Reading an acidic, aromatic helical face: a nanobody against Gene 85 protein

The target is Gene 85 protein from Caudoviricetes, and the binder is a nanobody. The site is mostly helical and poses a mixed chemical problem. Acidic residues (Glu38, Asp42, Asp57, Glu61, Asp65, Asp69) sit among aromatic and greasy ones (Met25, Tyr34, Ile41, Tyr60, Phe64, Trp68), with the basic Arg20 and Arg56 close by. A binder has to answer the charge without giving up the contact with the rings. Structures and outcomes alike are computed: a structure prediction model judges how well each variant's interface holds together, and nothing here is measured. Residues are numbered sequentially along each chain, not by an antibody scheme.

Target sequence: MTEELVNHLFEAIVVENVKRANANMAEPYNHSVYKFHEDRIDRLVTTLADGNEALRDQFYEALFDITWDGVAWAKKVFAEISRDIAEG

Starting nanobody, the first template: EVQLVESGGGLVQAGDSLRLSCTASGRTSDIRVMAWFRQAPGKEREFVSVISLSSGKADYADSVRGRFSISADSAKNTVYLQMNSLKPEDTAVYYCAVAKFIPFLLERFVHSVDHWGQGTQVTVSS

The two are predicted to dock like this:
Amino acid sequence: MTEELVNHLFEAIVVENVKRANANMAEPYNHSVYKFHEDRIDRLVTTLADGNEALRDQFYEALFDITWDGVAWAKKVFAEISRDIAEG
Amino acid sequence: EVQLVESGGGLVQAGDSLRLSCTASGRTSDIRVMAWFRQAPGKEREFVSVISLSSGKADYADSVRGRFSISADSAKNTVYLQMNSLKPEDTAVYYCAVAKFIPFLLERFVHSVDHWGQGTQVTVSS
């Protein structure tokens, strides 16, 4: 698998993870939409790893790190925006 | 199929410590995070703590932060919850949980859990 194809498939996984996060935060909450994106991520990761368990582990760890760091960043940004509105 | 076996629950007095453990077995290749939840009588099951098996990054519910500590032995697919300074309000059935994904809103983490344990009772008397 070429480096370019791997990067493209990983970008698709990252985009899907953003959709999963948005579905998780949505009001009203729709679990079917959230689960749809979970399942799509799993299918993409499985395809990209192509039976390589170590590579599959690396993709899921990257997704965890992106989600962890992204949540922390979003909380910081939302706190700043909320403070600005209240003061504004 | 994944099986989760919890242990370490019991009856203790307020201020005591207790350590829970949970081991995952079976088809463990999809386990990325392990977590603890708890359910008190008449309440919904709530998130307690989560740890990544590969990175060791951990997070906690605000109600237990500073009192509880989560750790893992990823080689054994085992997670521990050290519970210090226990209070009567910590009384609950504690559930081990495993997942591939962690959500943005931890209070909605229950929807990302792939497998649950049977639970272990923790009772804290005053």

The first variant carries F101K, in the CDR3 loop. Against the target, it is predicted to perform far worse than the template. Phe101 lies against target residues Arg20, Glu38, Ile41 and Tyr60. Lys101 is not placed with confidence, so its new contacts cannot be read. A likely reason is that lysine gives up an aromatic surface in a partly greasy pocket. The template stays as it was.

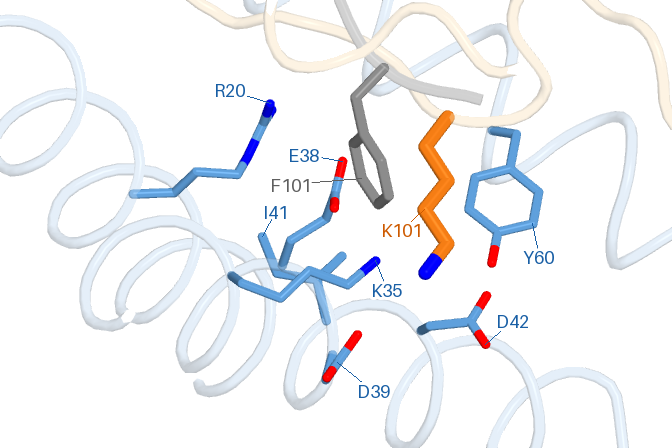
F101K in close-up, with the old side chain gray, the new one orange and target residues, including Arg20, Glu38, Ile41 and Tyr60, in blue. In every panel, a dashed line is a polar contact in that particular model; only those that persist from model to model count as bonds in the text.

The next variant pairs K57R in CDR2 with L105H in CDR3. Its modelled interface is likely worse than the template's. Lys57 forms a salt bridge with the target's Asp65 and packs on Phe64 and Trp68; Arg57 bridges both Asp65 and Asp69 and keeps Trp68. Leu105 packs on Met25 while its backbone hydrogen-bonds to Asn24; His105 keeps only the backbone bond. The lost greasy contact may matter, but this pair alone cannot show which substitution does. The template is unchanged.

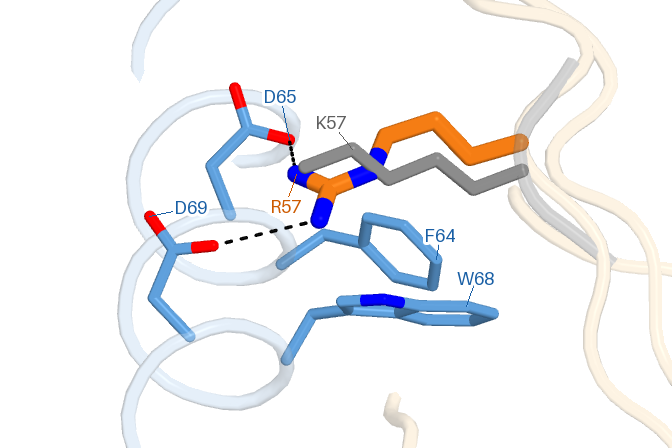
K57R in close-up, with target residues Phe64, Asp65, Trp68 and Asp69.

K57R then appears alone on the same template. What it does to predicted binding is essentially nothing. Arg57 again swaps lysine's contact with Phe64 for a second salt bridge, to Asp69, a trade that plausibly balances out because the positive charge is kept. Set beside the previous variant, this points to L105H as the source of the loss there. The substitution is not carried forward.

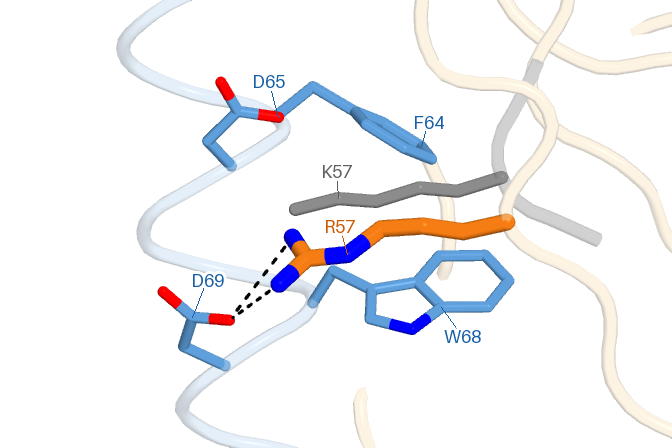
K57R as a single substitution, with target residues Phe64, Asp65, Trp68 and Asp69.

Two CDR3 positions change together in L105F, S112F. Flag on this variant: a possible large loss of predicted affinity. Leu105 holds its place beside Met25 and Asn24, and Ser112 hydrogen-bonds to the target's Tyr34. Neither phenylalanine is placed with confidence. Phenylalanine at 112 cannot supply the serine's side-chain hydrogen bond, which may contribute, though the pair does not separate the two effects. The template stands.

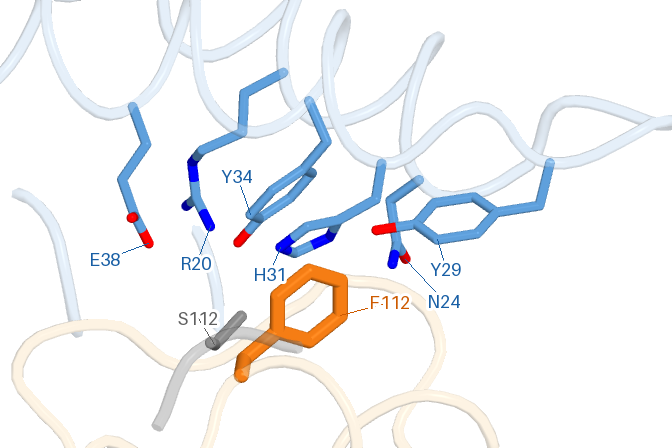
S112F in close-up, with target residues including Asn24, Tyr29, Tyr34 and Glu38.

F104I changes a CDR3 residue that sits over Met25, Val71 and Ala74. For the binder in complex with the target, it is a predicted affinity-enhancing change. Ile104 keeps the backbone hydrogen bond to Asn24 and still packs on Met25 and Ala74, while reaching Ala21, Asn24, Gly70 and Trp73. The smaller, branched side chain may simply fit this greasy patch more closely. F104I joins the template.

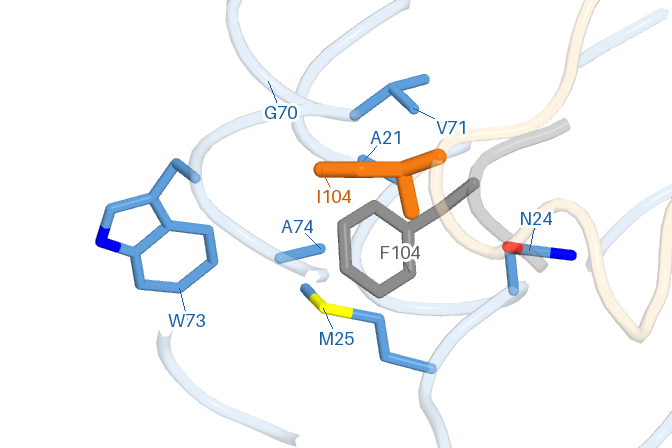
F104I in close-up, with target residues including Ala21, Met25, Val71, Trp73 and Ala74.

S112Y returns to the CDR3 serine that hydrogen-bonds to Tyr34. Against the target, this variant is predicted to perform far worse than the template. Tyr112 has no confidently modelled position. Tyrosine has a hydroxyl of its own, so lost polarity is a poor explanation; its much greater size is a likelier one. The template keeps Ser112.

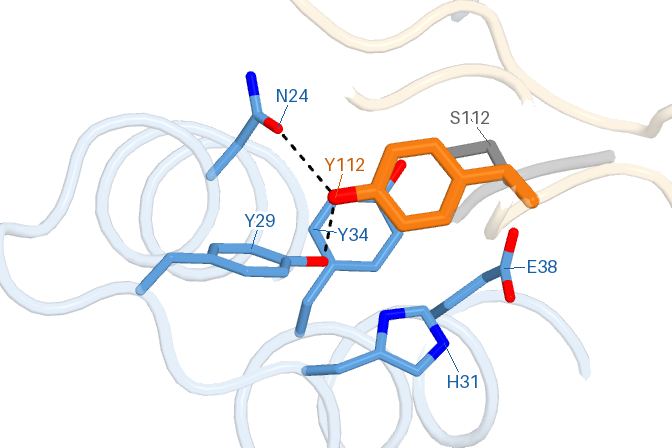
S112Y in close-up, with target residues including Asn24, Tyr29, Tyr34 and Glu38.

K57G, L105R alters CDR2 and CDR3 at once. The modelled interface is likely far worse than the template's. Lys57 bridges Asp65 and packs on Trp68, while Leu105 packs on Asn24, Met25 and Phe78. Both replacements are left without a trustworthy placement. Glycine has no side chain with which to make the lysine's contacts, and arginine puts charge where a greasy residue sat; either could hurt, and the pair does not say which. Neither is kept.

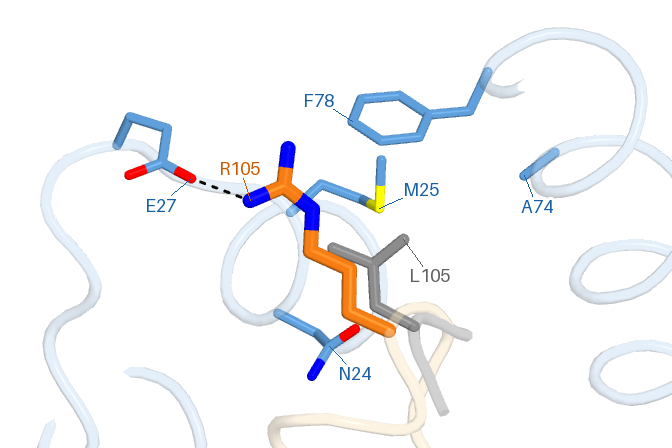
L105R in close-up, with target residues including Asn24, Met25, Glu27 and Phe78.

S112M places a flexible, greasy side chain at the same CDR3 serine. What it does to predicted binding, relative to the template, is reduce it, and by a large margin. Met112 does pack on Tyr34, but the hydrogen bond to that tyrosine is gone. The inference is that greasy contact does not replace a polar one here. The template is unchanged.

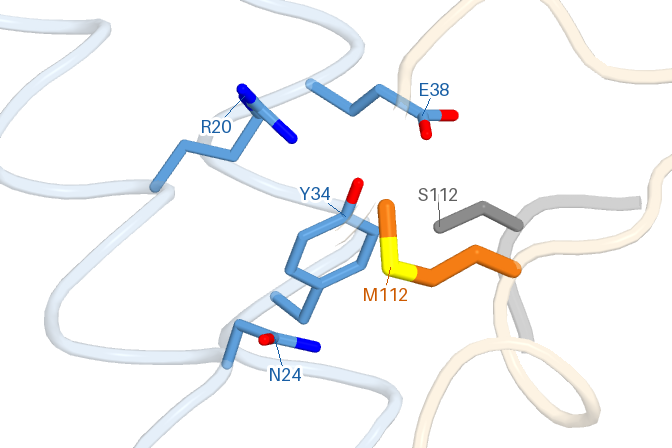
S112M in close-up, with target residues Arg20, Asn24, Tyr34 and Glu38.

P103S, L105F changes two nearby CDR3 residues. Flag on this variant: a possible loss of predicted affinity. Pro103 only grazes the target, and Ser103 gains a hydrogen bond to Asn24. Phe105 keeps Met25 but loses Phe78 and the backbone bond to Asn24, and neighboring Ile104 loses its own backbone bond to Asn24. Those lost bonds may outweigh the one gained, though the two substitutions cannot be told apart. The template stands.

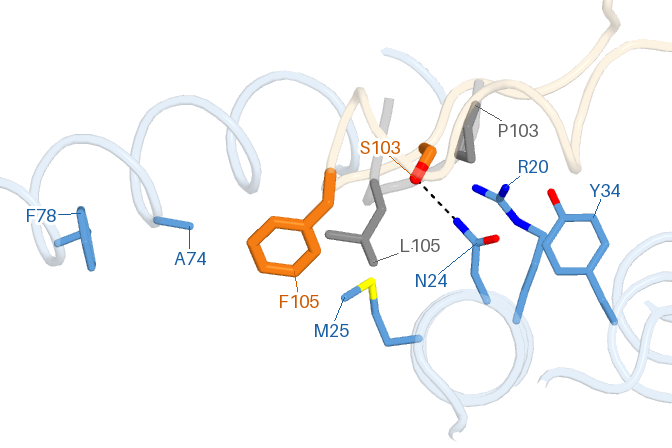
P103S and L105F in close-up, with target residues including Asn24, Met25, Tyr34 and Phe78.

K57E, I104L combines a charge reversal in CDR2 with a subtle change of shape in CDR3. For the binder in complex with the target, this is a strongly affinity-reducing change by prediction. Glu57 still meets Trp68 but loses the salt bridge with Asp65. Leu104 keeps its backbone bond to Asn24 and contacts with Met25 and Gly70, but leaves Ala21, Trp73 and Ala74. Negative charge beside an acidic patch is a plausible cause, yet the leucine may share the blame. The template keeps Lys57 and Ile104.

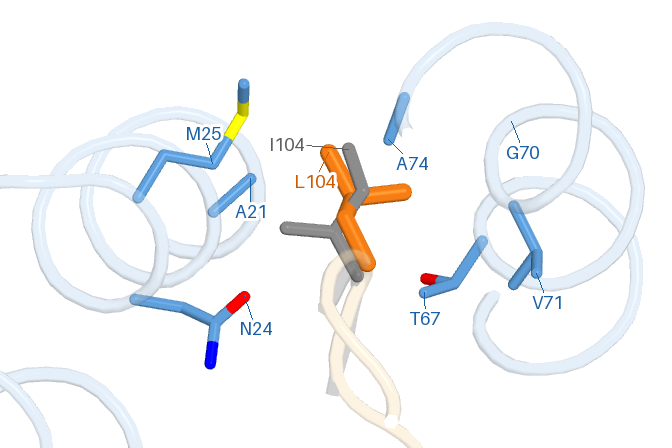
I104L in close-up, with target residues including Ala21, Met25, Thr67, Gly70 and Ala74.

S52R, S54R puts two arginines into CDR2. Against the target, the variant is predicted to perform better than the template. Ser52 merely packs on Phe64 and Ser54 grazes Glu61. Arg52 bridges Glu61 and Asp65 while packing on Phe64 and Trp68; Arg54 bridges Asp57 and packs on Glu61. Positive charge facing this acidic stretch is the likely benefit, shared between two substitutions that are not tested separately. Both enter the template.

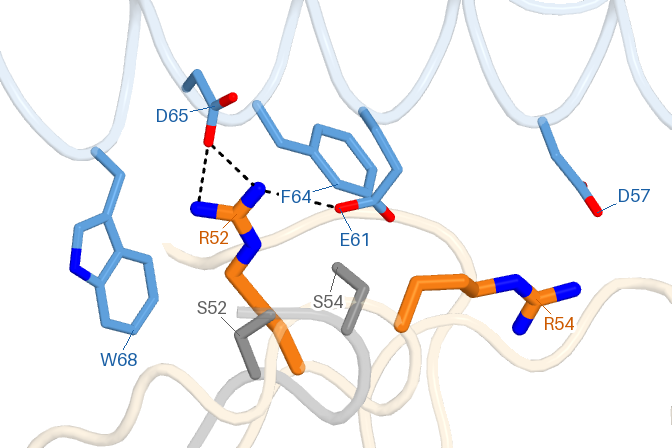
S52R and S54R in close-up, with target residues Asp57, Glu61, Phe64, Asp65 and Trp68.

I102M, H111K changes both ends of the CDR3 contact. The modelled interface is likely far worse than the template's. Met102 keeps the backbone bond to Arg20 and packing on Phe64 and Trp68, but loses Thr67. Lys111 keeps Tyr29 and a backbone bond to His31, but no longer packs on His31. Nearby, Ser112 loses its hydrogen bond to Tyr34, a possible contributor. These modest shifts do not fully explain so large a drop. The template stays.

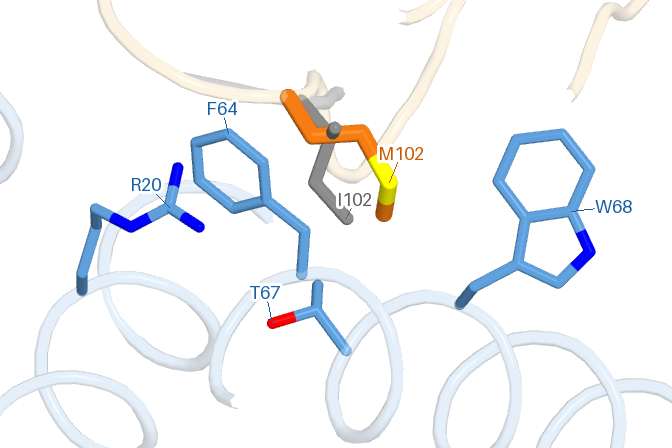
I102M in close-up, with target residues Arg20, Phe64, Thr67 and Trp68.

R32K, R52K swaps arginine for lysine in CDR1 and CDR2. What the variant does to predicted binding is reduce it, again by a large margin. Arg32 bridges Asp57 and packs on Tyr60 and Phe64; Lys32 keeps all but Phe64. Arg52 bridges Glu61 and Asp65; Lys52 keeps only Glu61 and loses Trp68. The positive charge survives, so arginine's larger, flatter group may be what serves this mix of acids and rings. The template retains both arginines.

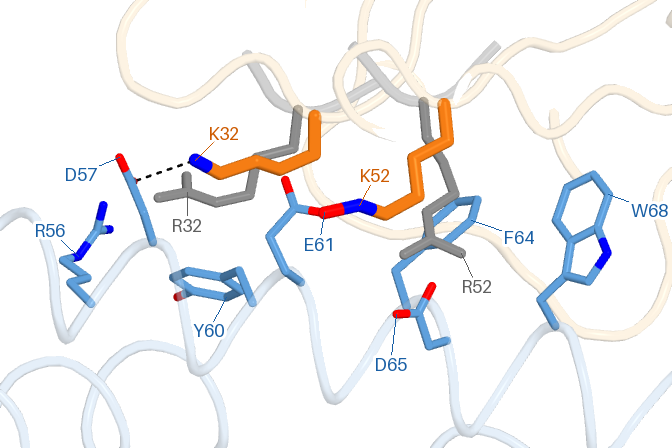
R32K and R52K in close-up, with target residues including Asp57, Tyr60, Glu61, Asp65 and Trp68.

K57F, F101Y alters one residue in CDR2 and one in CDR3. Flag on this variant: a possible large loss of predicted affinity. Phe57 keeps Trp68 but not the salt bridge with Asp65. Tyr101 gains hydrogen bonds to Asp42 and the backbone of Glu38, yet loses its packing on Tyr60. Losing the lysine's charge may count against it, but the pair leaves the cause open. Neither substitution is kept.

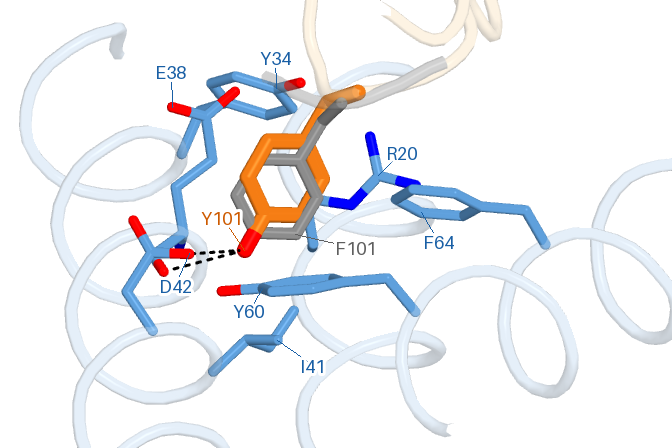
F101Y in close-up, with target residues including Arg20, Glu38, Ile41, Asp42 and Tyr60.

K100H, I102P makes two changes in CDR3. For the binder in complex with the target, this is a predicted affinity-enhancing change. Lys100 bridges Asp42 but sits close to the like-charged Arg56; His100 hydrogen-bonds to Asp42 and still packs on Tyr60. Pro102 keeps the backbone bond to Arg20 and contacts with Phe64 and Thr67, giving up Trp68. Easing the repulsion from Arg56 may help, though the proline could matter as much. Both join the template.

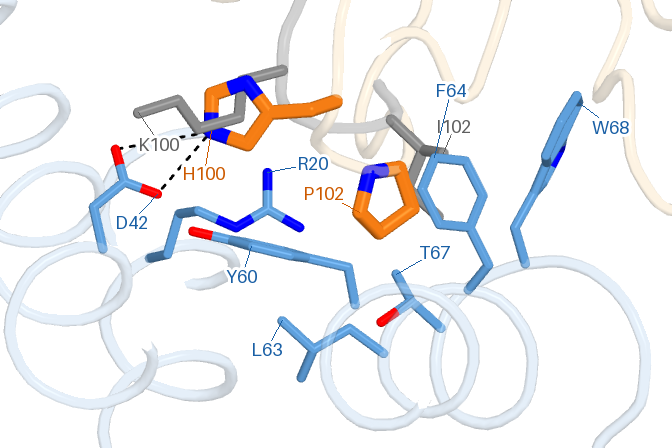
K100H and I102P in close-up, with target residues including Arg20, Asp42, Tyr60, Phe64 and Trp68.

K57R, S112D revisits CDR2 and the CDR3 serine. Against the target, the variant is predicted to perform on par with the template. Arg57 bridges Asp69 and keeps Trp68, which Lys57 also packs on. Ser112 hydrogen-bonds to Tyr34 and Glu38; Asp112 keeps Tyr34 and bridges Arg20, but sits near the like-charged Glu38. That gain and that cost may cancel. The template is not replaced.

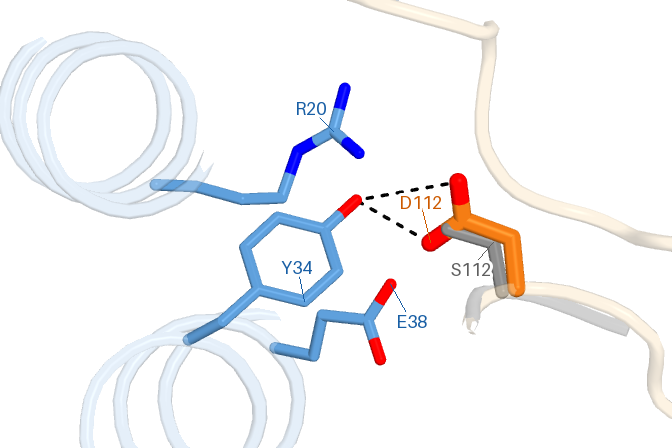
S112D in close-up, with target residues Arg20, Tyr34 and Glu38.

The overall best is therefore the template carrying F104I, S52R, S54R, K100H and I102P, modelled as binding far better than the starting nanobody.

Final sequence: EVQLVESGGGLVQAGDSLRLSCTASGRTSDIRVMAWFRQAPGKEREFVSVIRLRSGKADYADSVRGRFSISADSAKNTVYLQMNSLKPEDTAVYYCAVAHFPPILLERFVHSVDHWGQGTQVTVSS

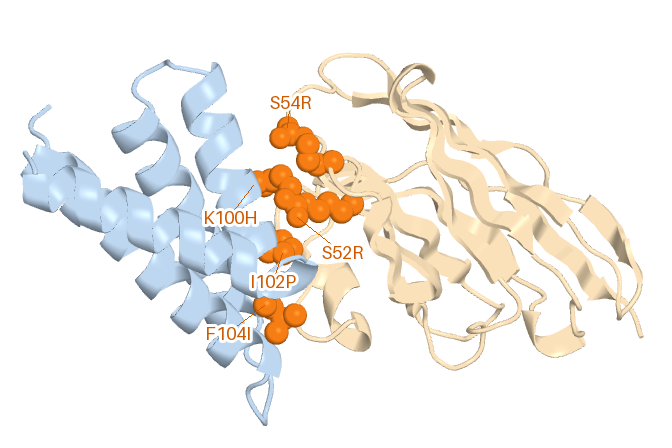
The whole final complex, target pale blue and binder pale orange, with the side chains that differ from the start as orange spheres.

The predictions favor a binder that meets this target's acids with arginine and its greasy patches with well-fitted, uncharged side chains. In CDR1 and CDR2, Arg32, Arg52 and Arg54 face Asp57, Glu61 and Asp65; lysine at 32 and 52 together does badly. Position 57 accepts lysine or arginine, while glycine, glutamate and phenylalanine appear only in losing pairs. In CDR3, position 101 favors phenylalanine: lysine alone fails, and tyrosine is tried only alongside K57F. Leucine suits 105, where histidine is the clearest loss and phenylalanine and arginine appear only in losing pairs. Isoleucine improves on phenylalanine at 104, with leucine unresolved. Histidine at 100 and proline at 102 are supported only as a pair. Position 112 wants something small and polar beside Tyr34: serine serves, aspartate seems tolerated, and tyrosine and methionine are best avoided, probably along with phenylalanine. Whether any of these designs really binds remains to be tested.